# Antibody Fv mutations against a Pseudomonas STAS-like domain-containing protein

Target sequence: MNAMTIYVAKDFTRMPCVRNREDGKNSGEEFRDEILLPALRTNDQVVVDLDGVLSLGSSFLEEAFGGLVRKGYFTAKELGAKLVLKFQLASYVEETWGYIKIARKES

Starting Fv, with its heavy chain (HC) and light chain (LC) each numbered sequentially: VH: EVQLVESGGGLVQPGGSLRLSCEASEITFSNYGMNWVRQAPGKGLEWVSIILSSGLISYADSVKGRFTISRDNSKNTMYLQMNSLRAEDTAVYYCARSERGFTPGFWGQGTLVTVSS VL: QSVLTQPPSVSAAPGQKVTISCSGSSSNNDVYIISWYQQLPGTAPKLLIYDDDERPSGIPDRFSGSKSGTSATLGITGLQTGDEADYYCGTRDKVRNVYVFGGGTKLTVL

Predicted structure:
Amino acid sequence: MNAMTIYVAKDFTRMPCVRNREDGKNSGEEFRDEILLPALRTNDQVVVDLDGVLSLGSSFLEEAFGGLVRKGYFTAKELGAKLVLKFQLASYVEETWGYIKIARKES
Amino acid sequence: EVQLVESGGGLVQPGGSLRLSCEASEITFSNYGMNWVRQAPGKGLEWVSIILSSGLISYADSVKGRFTISRDNSKNTMYLQMNSLRAEDTAVYYCARSERGFTPGFWGQGTLVTVSS
Amino acid sequence: QSVLTQPPSVSAAPGQKVTISCSGSSSNNDVYIISWYQQLPGTAPKLLIYDDDERPSGIPDRFSGSKSGTSATLGITGLQTGDEADYYCGTRDKVRNVYVFGGGTKLTVL
Repeated sequence: MNAMTIYVAKDFTRMPCVRNREDGKNSGEEFRDEILLPALRTNDQVVVDLDGVLSLGSSFLEEAFGGLVRKGYFTAKELGAKLVLKFQLASYVEETWGYIKIARKES
Repeated sequence: EVQLVESGGGLVQPGGSLRLSCEASEITFSNYGMNWVRQAPGKGLEWVSIILSSGLISYADSVKGRFTISRDNSKNTMYLQMNSLRAEDTAVYYCARSERGFTPGFWGQGTLVTVSS
Repeated sequence: QSVLTQPPSVSAAPGQKVTISCSGSSSNNDVYIISWYQQLPGTAPKLLIYDDDERPSGIPDRFSGSKSGTSATLGITGLQTGDEADYYCGTRDKVRNVYVFGGGTKLTVL
């Protein structure tokens, strides 16, 4: 039952707004591959704390979180059990879970 | 076998304070989220608060600003500090170790808190 | 905020099967995870089902869980008089990160 918290503003970037590595530094793709996915694979629960970011992009959120499902790393049900999203503005949390829900595994 | 023992319940006047404790017998206490759940006499279950092993804390809206959850992993103990108590806080308070995430899994036997003049 | 709705009561004869429903809000809660709890008279609640359909150790397989869309169902087969209890569903509200219980269902075994 081990658990971990990722503090996005402190541990990654205060400006999570970029989708892919080719679009710039500190992308949703980079966050997913280098931080989020390893944490999910080694912990029973992962808290992603977005409090303290200066802006928050839909492209970043969809790539980091929807991309977990699209790339086939986790199903939406598995993420529902393992992932906790924390942010002061509930609409962003709701939006992110929306991306997880609608994502479909790519071949 | 896991055992959870709540203590600290009792009679208190409105506006008063009370501190509940939940002592766990298991050596892996630090790996689990811990919940408080209450049940008013003759009523259903009402979730109160959680402290995850990751350190995330959450409260029901009905207790925010008045109740504070904490844990001391070296003592295998969770606490609930209850301030500004109201008559509607009267309930049996259960501690519960999470089975997974937030889900209350293994439950103690509860401690009664009565808030009345 | 999530609301879980349960029928206030259900009944069935010993040896029969009964189901108890738990309905949540629709839409973005399609990824919600349901648990079920039994509370025998005068006792603490006990976890029966977690992760929609998983049984903790010690729960007999005559208790089962299922989910379709925003509705979850607890099934109990081979009813015994000792199954008379209150039954609660519960879930995490993933947006607000709070836990919620349904209002409870009293099962009477006649």

All structures and binding outcomes here were predicted by computation, and none was measured.

## Valine in place of HC Phe102

With valine in place of HC Phe102, predicted binding was far weaker than for the starting design, which remained the running best. This CDR-H3 phenylalanine had only grazed target Val84, and the mutant could not be placed reliably on the target. So light a contact hardly explained the loss, though a β-branched valine may have altered the loop's shape.

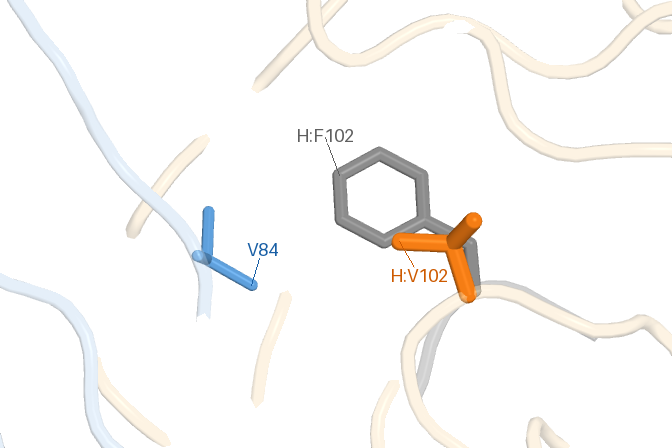
Valine in place of HC Phe102 near target Val84, with the old side chain gray, the new one orange and target residues blue. Dashes in these pictures mark polar contacts in a single prediction; the text counts only contacts that most of the models share.

## Phenylalanine in place of HC Ser98, asparagine in place of LC Val95

This candidate carried phenylalanine in place of HC Ser98 and asparagine in place of LC Val95. Its predicted affinity fell far below the running best's, and it was dropped.

Ser98 had made no stable contact, whereas phenylalanine lay against target Met1 and Gln45. In CDR-L3, Val95 had rested on the target's helical Ala90 and Glu94, but asparagine kept only Glu94. Elsewhere, HC Phe102 settled onto target Val84 and LC Ile33 left target Lys77. A polar amide may have suited Ala90 poorly, though either mutation could have caused the decline.

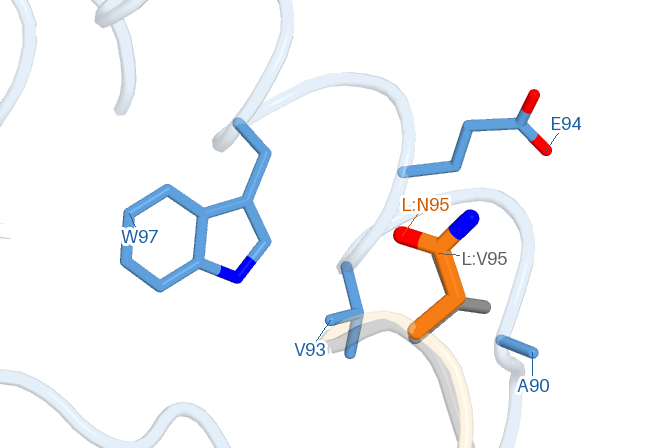
Asparagine in place of LC Val95, with target Ala90, Val93, Glu94 and Trp97.

## Tyrosine in place of HC Arg100

Tyrosine was put in place of HC Arg100. The predicted outcome was a steep decline in binding, so arginine stayed. It had skimmed target Ala81 and Lys82, while tyrosine just reached Met1, and HC Ser54 lost its contact with target Ala3. These small shifts did not account for so large an effect.

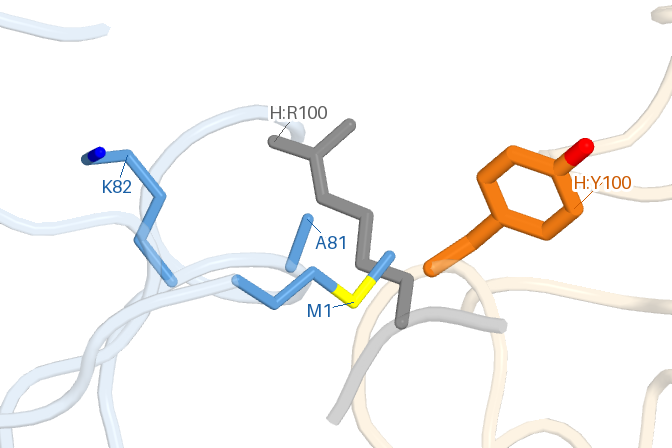
Tyrosine in place of HC Arg100, with target Met1, Ala81 and Lys82.

## Phenylalanine in place of LC Ile33, methionine in place of LC Asn97

The binder with phenylalanine in place of LC Ile33 and methionine in place of LC Asn97 was expected to bind far less avidly than the running best and was set aside.

Ile33 in CDR-L1 had leaned on target Lys77, and Asn97 in CDR-L3 had hydrogen-bonded to the backbone of target Leu85. The mutant yielded no dependable binding geometry. Methionine cannot replace an amide's hydrogen bonding, and phenylalanine may have crowded the Lys77 helix, but the two effects could not be separated.

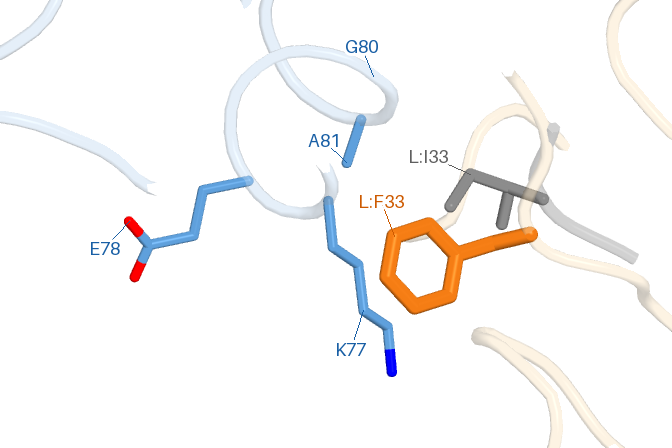
Phenylalanine in place of LC Ile33, overlaid on the earlier design's pose, with target Lys77, Glu78, Gly80 and Ala81.

## Asparagine in place of HC Gly101, leucine in place of HC Phe102

The variant with asparagine in place of HC Gly101 and leucine in place of HC Phe102 was modelled as a much worse binder than the running best, and neither mutation was kept.

The original residues had lightly touched target Gln45 and Val84, respectively, and the variant's position on the target was uncertain. Glycine permits backbone angles that most residues resist, so its removal may have strained CDR-H3, although this pair did not isolate it.

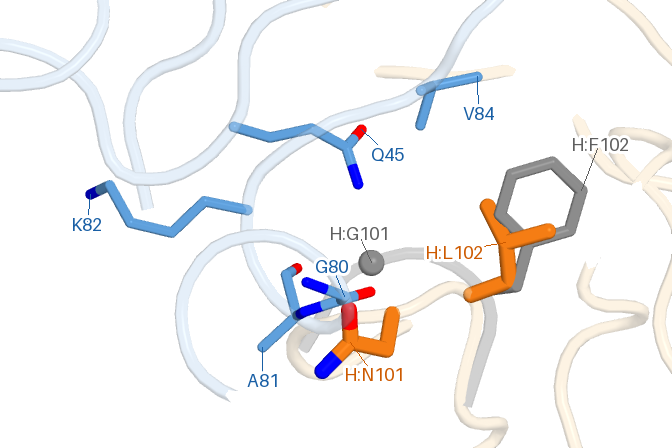
Asparagine in place of HC Gly101 and leucine in place of HC Phe102, overlaid on the earlier design's pose, with target Gln45, Ala81 and Val84.

## Glutamate in place of LC Ser27, glutamine in place of LC Lys94

As for glutamate in place of LC Ser27 with glutamine in place of LC Lys94, the binder ended up with better predicted binding and became the running best.

Ser27 in CDR-L1 had lacked a lasting contact, while Glu27 formed a salt bridge and a backbone hydrogen bond with target Lys101. Lys94 in CDR-L3 had lain against target Gly80 and Trp97. Gln94 stayed on Trp97 and added a backbone hydrogen bond to it, while HC Ser54 slipped off target Ala3. Both mutations made the LC less positive, which plausibly suited a helical face bearing Lys77 and Lys101, but neither could be credited alone.

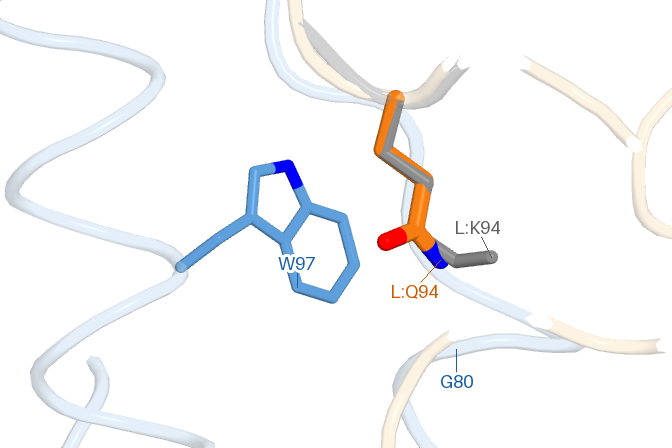
Glutamine in place of LC Lys94, with target Gly80 and Trp97.

## Serine in place of LC Ile33

With serine in place of LC Ile33, predicted binding was about the same as for the running best, which kept its isoleucine. That side chain had covered target Lys77, Gly80 and Ala81, whereas serine held no consistent contact. The packing therefore seemed dispensable: a visible contact need not contribute much to binding.

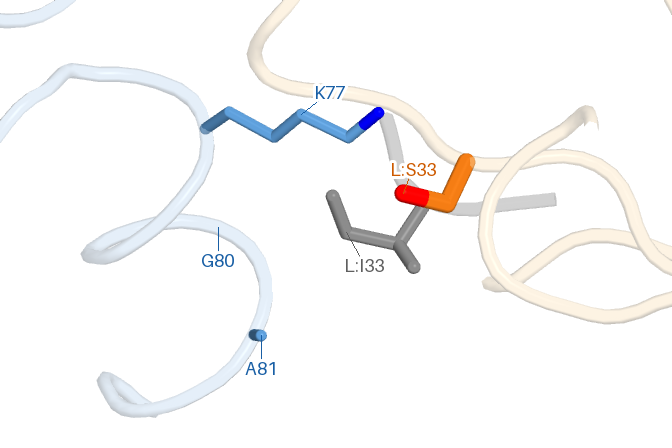
Serine in place of LC Ile33, with target Lys77, Gly80 and Ala81.

## Tyrosine in place of LC Asn97

With tyrosine in place of LC Asn97, predicted affinity was greatly diminished versus the running best, so asparagine was retained. The ring lay against target Val84, but the hydrogen bond to the Leu85 backbone disappeared. Exposed backbone on a strand needs a precisely placed polar partner, and packing apparently could not compensate. The earlier decline of the methionine-containing pair fitted this reading.

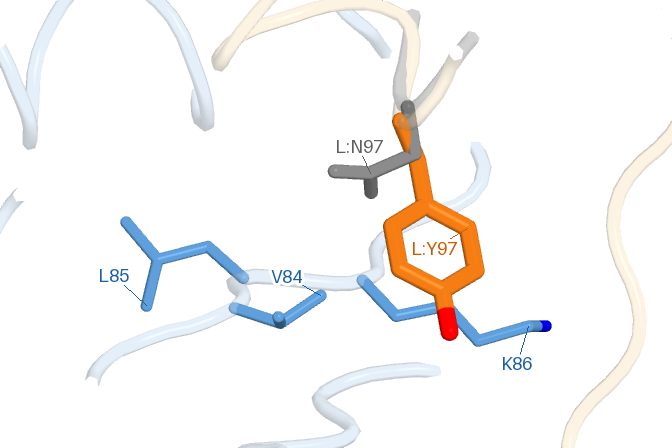
Tyrosine in place of LC Asn97, with target Val84, Leu85 and Lys86.

## Asparagine in place of HC Gly33

Asparagine was introduced in place of HC Gly33. The computed outcome was an improvement in binding, making this candidate the running best. The CDR-H1 glycine had made no regular contact, while asparagine hydrogen-bonded to Gln45 on a target strand. Amides both donate and accept hydrogen bonds, and this new bond, made without giving up an existing side chain, probably explained the gain.

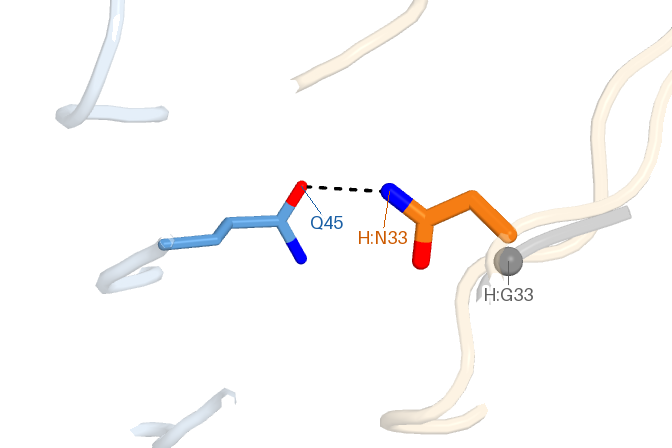
Asparagine in place of HC Gly33, with target Gln45.

## Threonine in place of HC Ser54, valine in place of LC Asp30

The binder with threonine in place of HC Ser54 and valine in place of LC Asp30 was expected to bind more avidly than the running best, and both mutations were carried forward.

In CDR-H2, Ser54 had by now only brushed target Thr5 and Val47. Threonine, with its extra methyl group, nestled against Ala3 and Met4 on the target's first strand. In CDR-L1, Asp30 had no persistent partner and valine merely approached target Lys101. The contacts pointed toward threonine, but its contribution was not isolated.

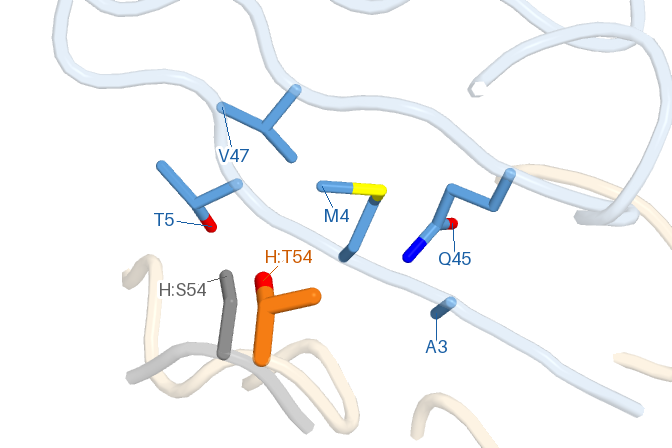
Threonine in place of HC Ser54, with target Ala3, Met4, Thr5, Gln45 and Val47.

## Leucine in place of both HC Arg100 and HC Phe102

The variant with leucine in place of both HC Arg100 and HC Phe102 was predicted to be about as good a binder as the running best, and it was not adopted.

Arginine's faint contact with target Ala81 vanished, and Leu102 skimmed Gln45 and Ala81 as well as the Val84 that phenylalanine had grazed. Elsewhere, HC Leu52 gained target Val84 and LC Asn29 engaged target Glu94 and Trp97, while LC Val31 and Val95 lost target Ala76 and Ala90, respectively. The tolerance of Leu102 cast suspicion on Asn101 in the earlier pair, although the background had since changed.

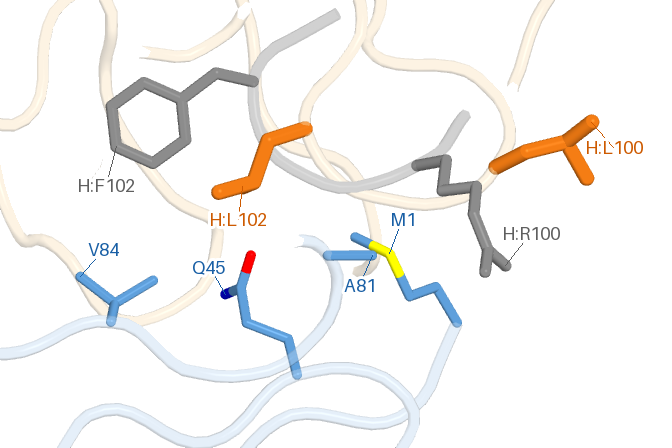
Leucine in place of HC Arg100 and HC Phe102, with target Met1, Gln45, Ala81 and Val84.

## Proline in place of HC Leu52, serine in place of HC Thr54

As for proline in place of HC Leu52 with serine in place of HC Thr54, the binder ended up binding far worse in the prediction and was discarded.

Leu52 had pressed against target Gln45, a contact proline did not maintain. The return to serine traded packing on target Ala3 and Met4 for glancing contacts with Ala3 and Gln45, while LC Val31 gained target Trp97. Both mutations loosened CDR-H2's contact with the strands, and proline may also have distorted the loop.

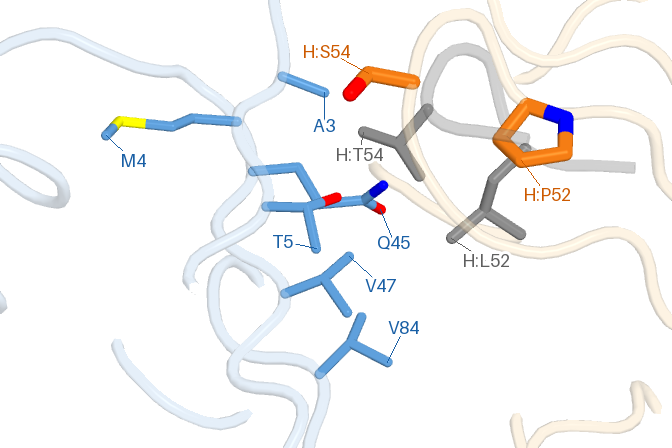
Proline in place of HC Leu52 and serine in place of HC Thr54, with target Ala3, Met4 and Gln45.

## Glycine in place of LC Asn28

With glycine in place of LC Asn28, modelled binding was about the same as for the running best, so asparagine stayed. It had made marginal contact with target Glu94 and Lys101, and glycine still grazed Glu94. This CDR-L1 side chain appeared to contribute little.

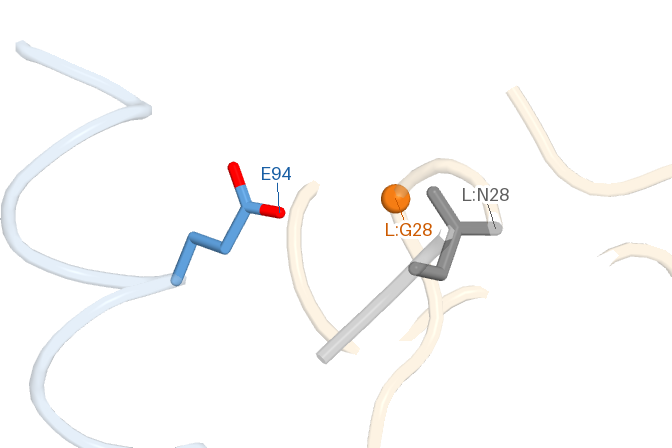
Glycine in place of LC Asn28, with target Glu94.

## Phenylalanine in place of HC Arg100, leucine in place of LC Val31

With phenylalanine in place of HC Arg100 and leucine in place of LC Val31, predicted affinity was roughly retained, and the running best stood.

Phenylalanine gave up arginine's slight contact with target Ala81 and found no stable partner. Leu31 kept valine's contacts with target Ala76 and Lys101 and also reached Trp97, without net benefit for the pair. Since a ring was tolerated at HC position 100 here, bulk alone seemed an unlikely reason for tyrosine's earlier decline.

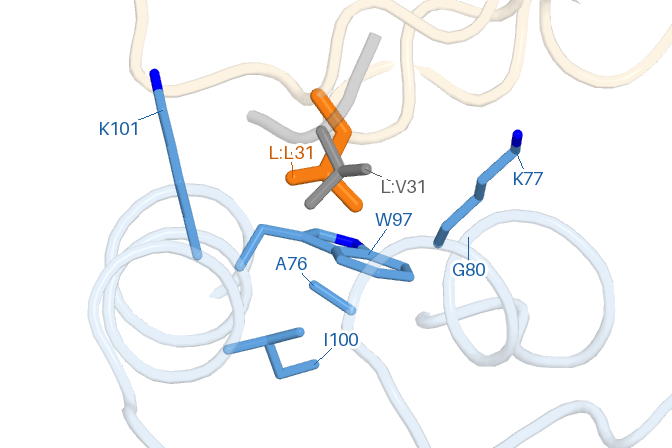
Leucine in place of LC Val31, with target Ala76, Trp97 and Lys101.

## Asparagine in place of HC Ser53, phenylalanine in place of LC Asn28

Asparagine went in place of HC Ser53 and phenylalanine in place of LC Asn28. The predicted outcome was essentially no change in binding, and neither was carried forward.

Ser53 in CDR-H2 had only skirted target Ala3 and Gln45, whereas asparagine hydrogen-bonded to Gln45 and the Met1 backbone. Phe28 lost the marginal contacts with target Glu94 and Lys101, and LC Arg92 gained packing on target Val84. The new bonds may only have repaid the cost of displacing water, or Phe28 may have offset them.

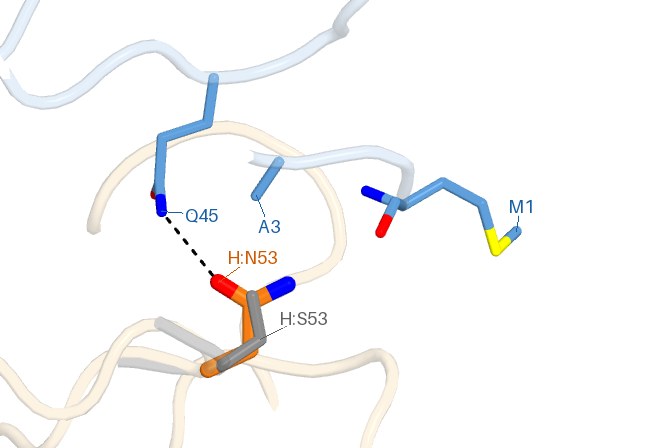
Asparagine in place of HC Ser53, with target Met1, Ala3 and Gln45.

## Asparagine in place of LC Asp53

The binder with asparagine in place of LC Asp53 was expected to bind about as avidly as the running best, which was left unchanged. The CDR-L2 aspartate's salt bridge with target Lys77 gave way to a fleeting contact. Neighbouring LC Asp52 also paired with that lysine, which may have made this charge redundant.

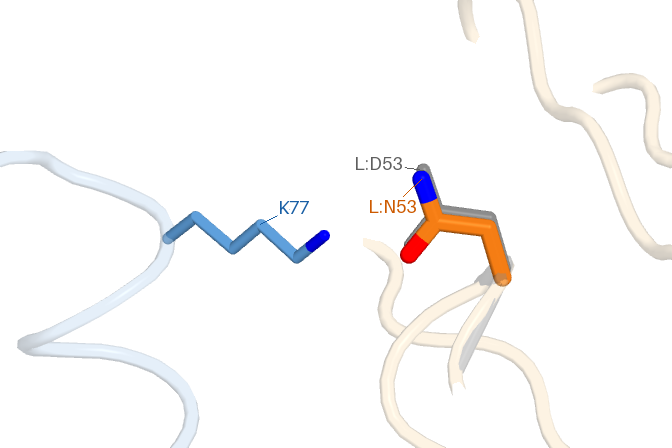
Asparagine in place of LC Asp53, with target Lys77.

## The overall best design

The best design carried HC Asn33 and Thr54 together with LC Glu27, Val30 and Gln94. It was predicted to bind far better than the start, with a confidently modelled interface, although the Glu27 salt bridge was no longer among its main contacts.

Final sequence: VH: EVQLVESGGGLVQPGGSLRLSCEASEITFSNYNMNWVRQAPGKGLEWVSIILSTGLISYADSVKGRFTISRDNSKNTMYLQMNSLRAEDTAVYYCARSERGFTPGFWGQGTLVTVSS VL: QSVLTQPPSVSAAPGQKVTISCSGSSENNVVYIISWYQQLPGTAPKLLIYDDDERPSGIPDRFSGSKSGTSATLGITGLQTGDEADYYCGTRDQVRNVYVFGGGTKLTVL

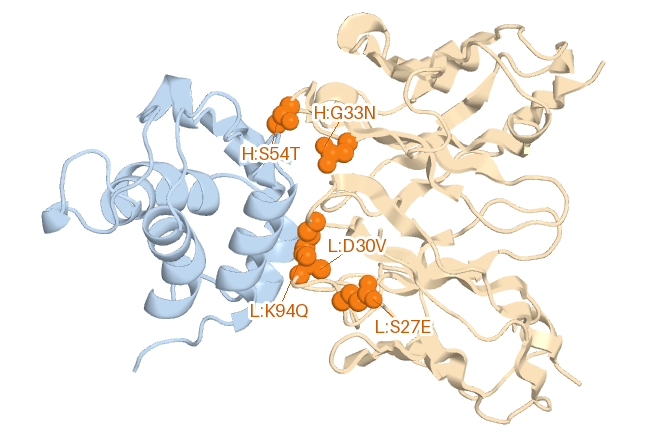
The whole final complex, with the target pale blue, the binder pale orange and side chains that differ from the start as orange spheres.

## What the predictions favored for this target

On the target's strands, the predictions favored short amides placed for hydrogen bonding: LC Asn97 at the Leu85 backbone and HC Asn33 at Gln45. These single mutations gave the clearest evidence. LC Arg92, never varied, bonded to the target's Gly80 and Leu83 backbone. The favored design also packed HC Leu52 on Gln45, HC Thr54 on Ala3 and Met4, and HC Leu56 on Lys86.

On the target's helices, it offered CDR-L2 aspartates to Lys77, neutral LC Gln94 to Trp97, and small hydrophobic side chains to Ala76 and Lys101 (LC Val31) and to Ala90 and Glu94 (LC Val95). LC Asn28, Ile33 and Asp53 each tolerated a smaller or neutral replacement.

The predictions argued against trading the Leu85 hydrogen bond for bulk, and against valine at HC 102 or tyrosine at HC 100 in the starting background. Proline at HC 52, phenylalanine at HC 98 or LC 33, and asparagine at HC 101 or LC 95 also warranted caution, though each was tested only alongside another mutation.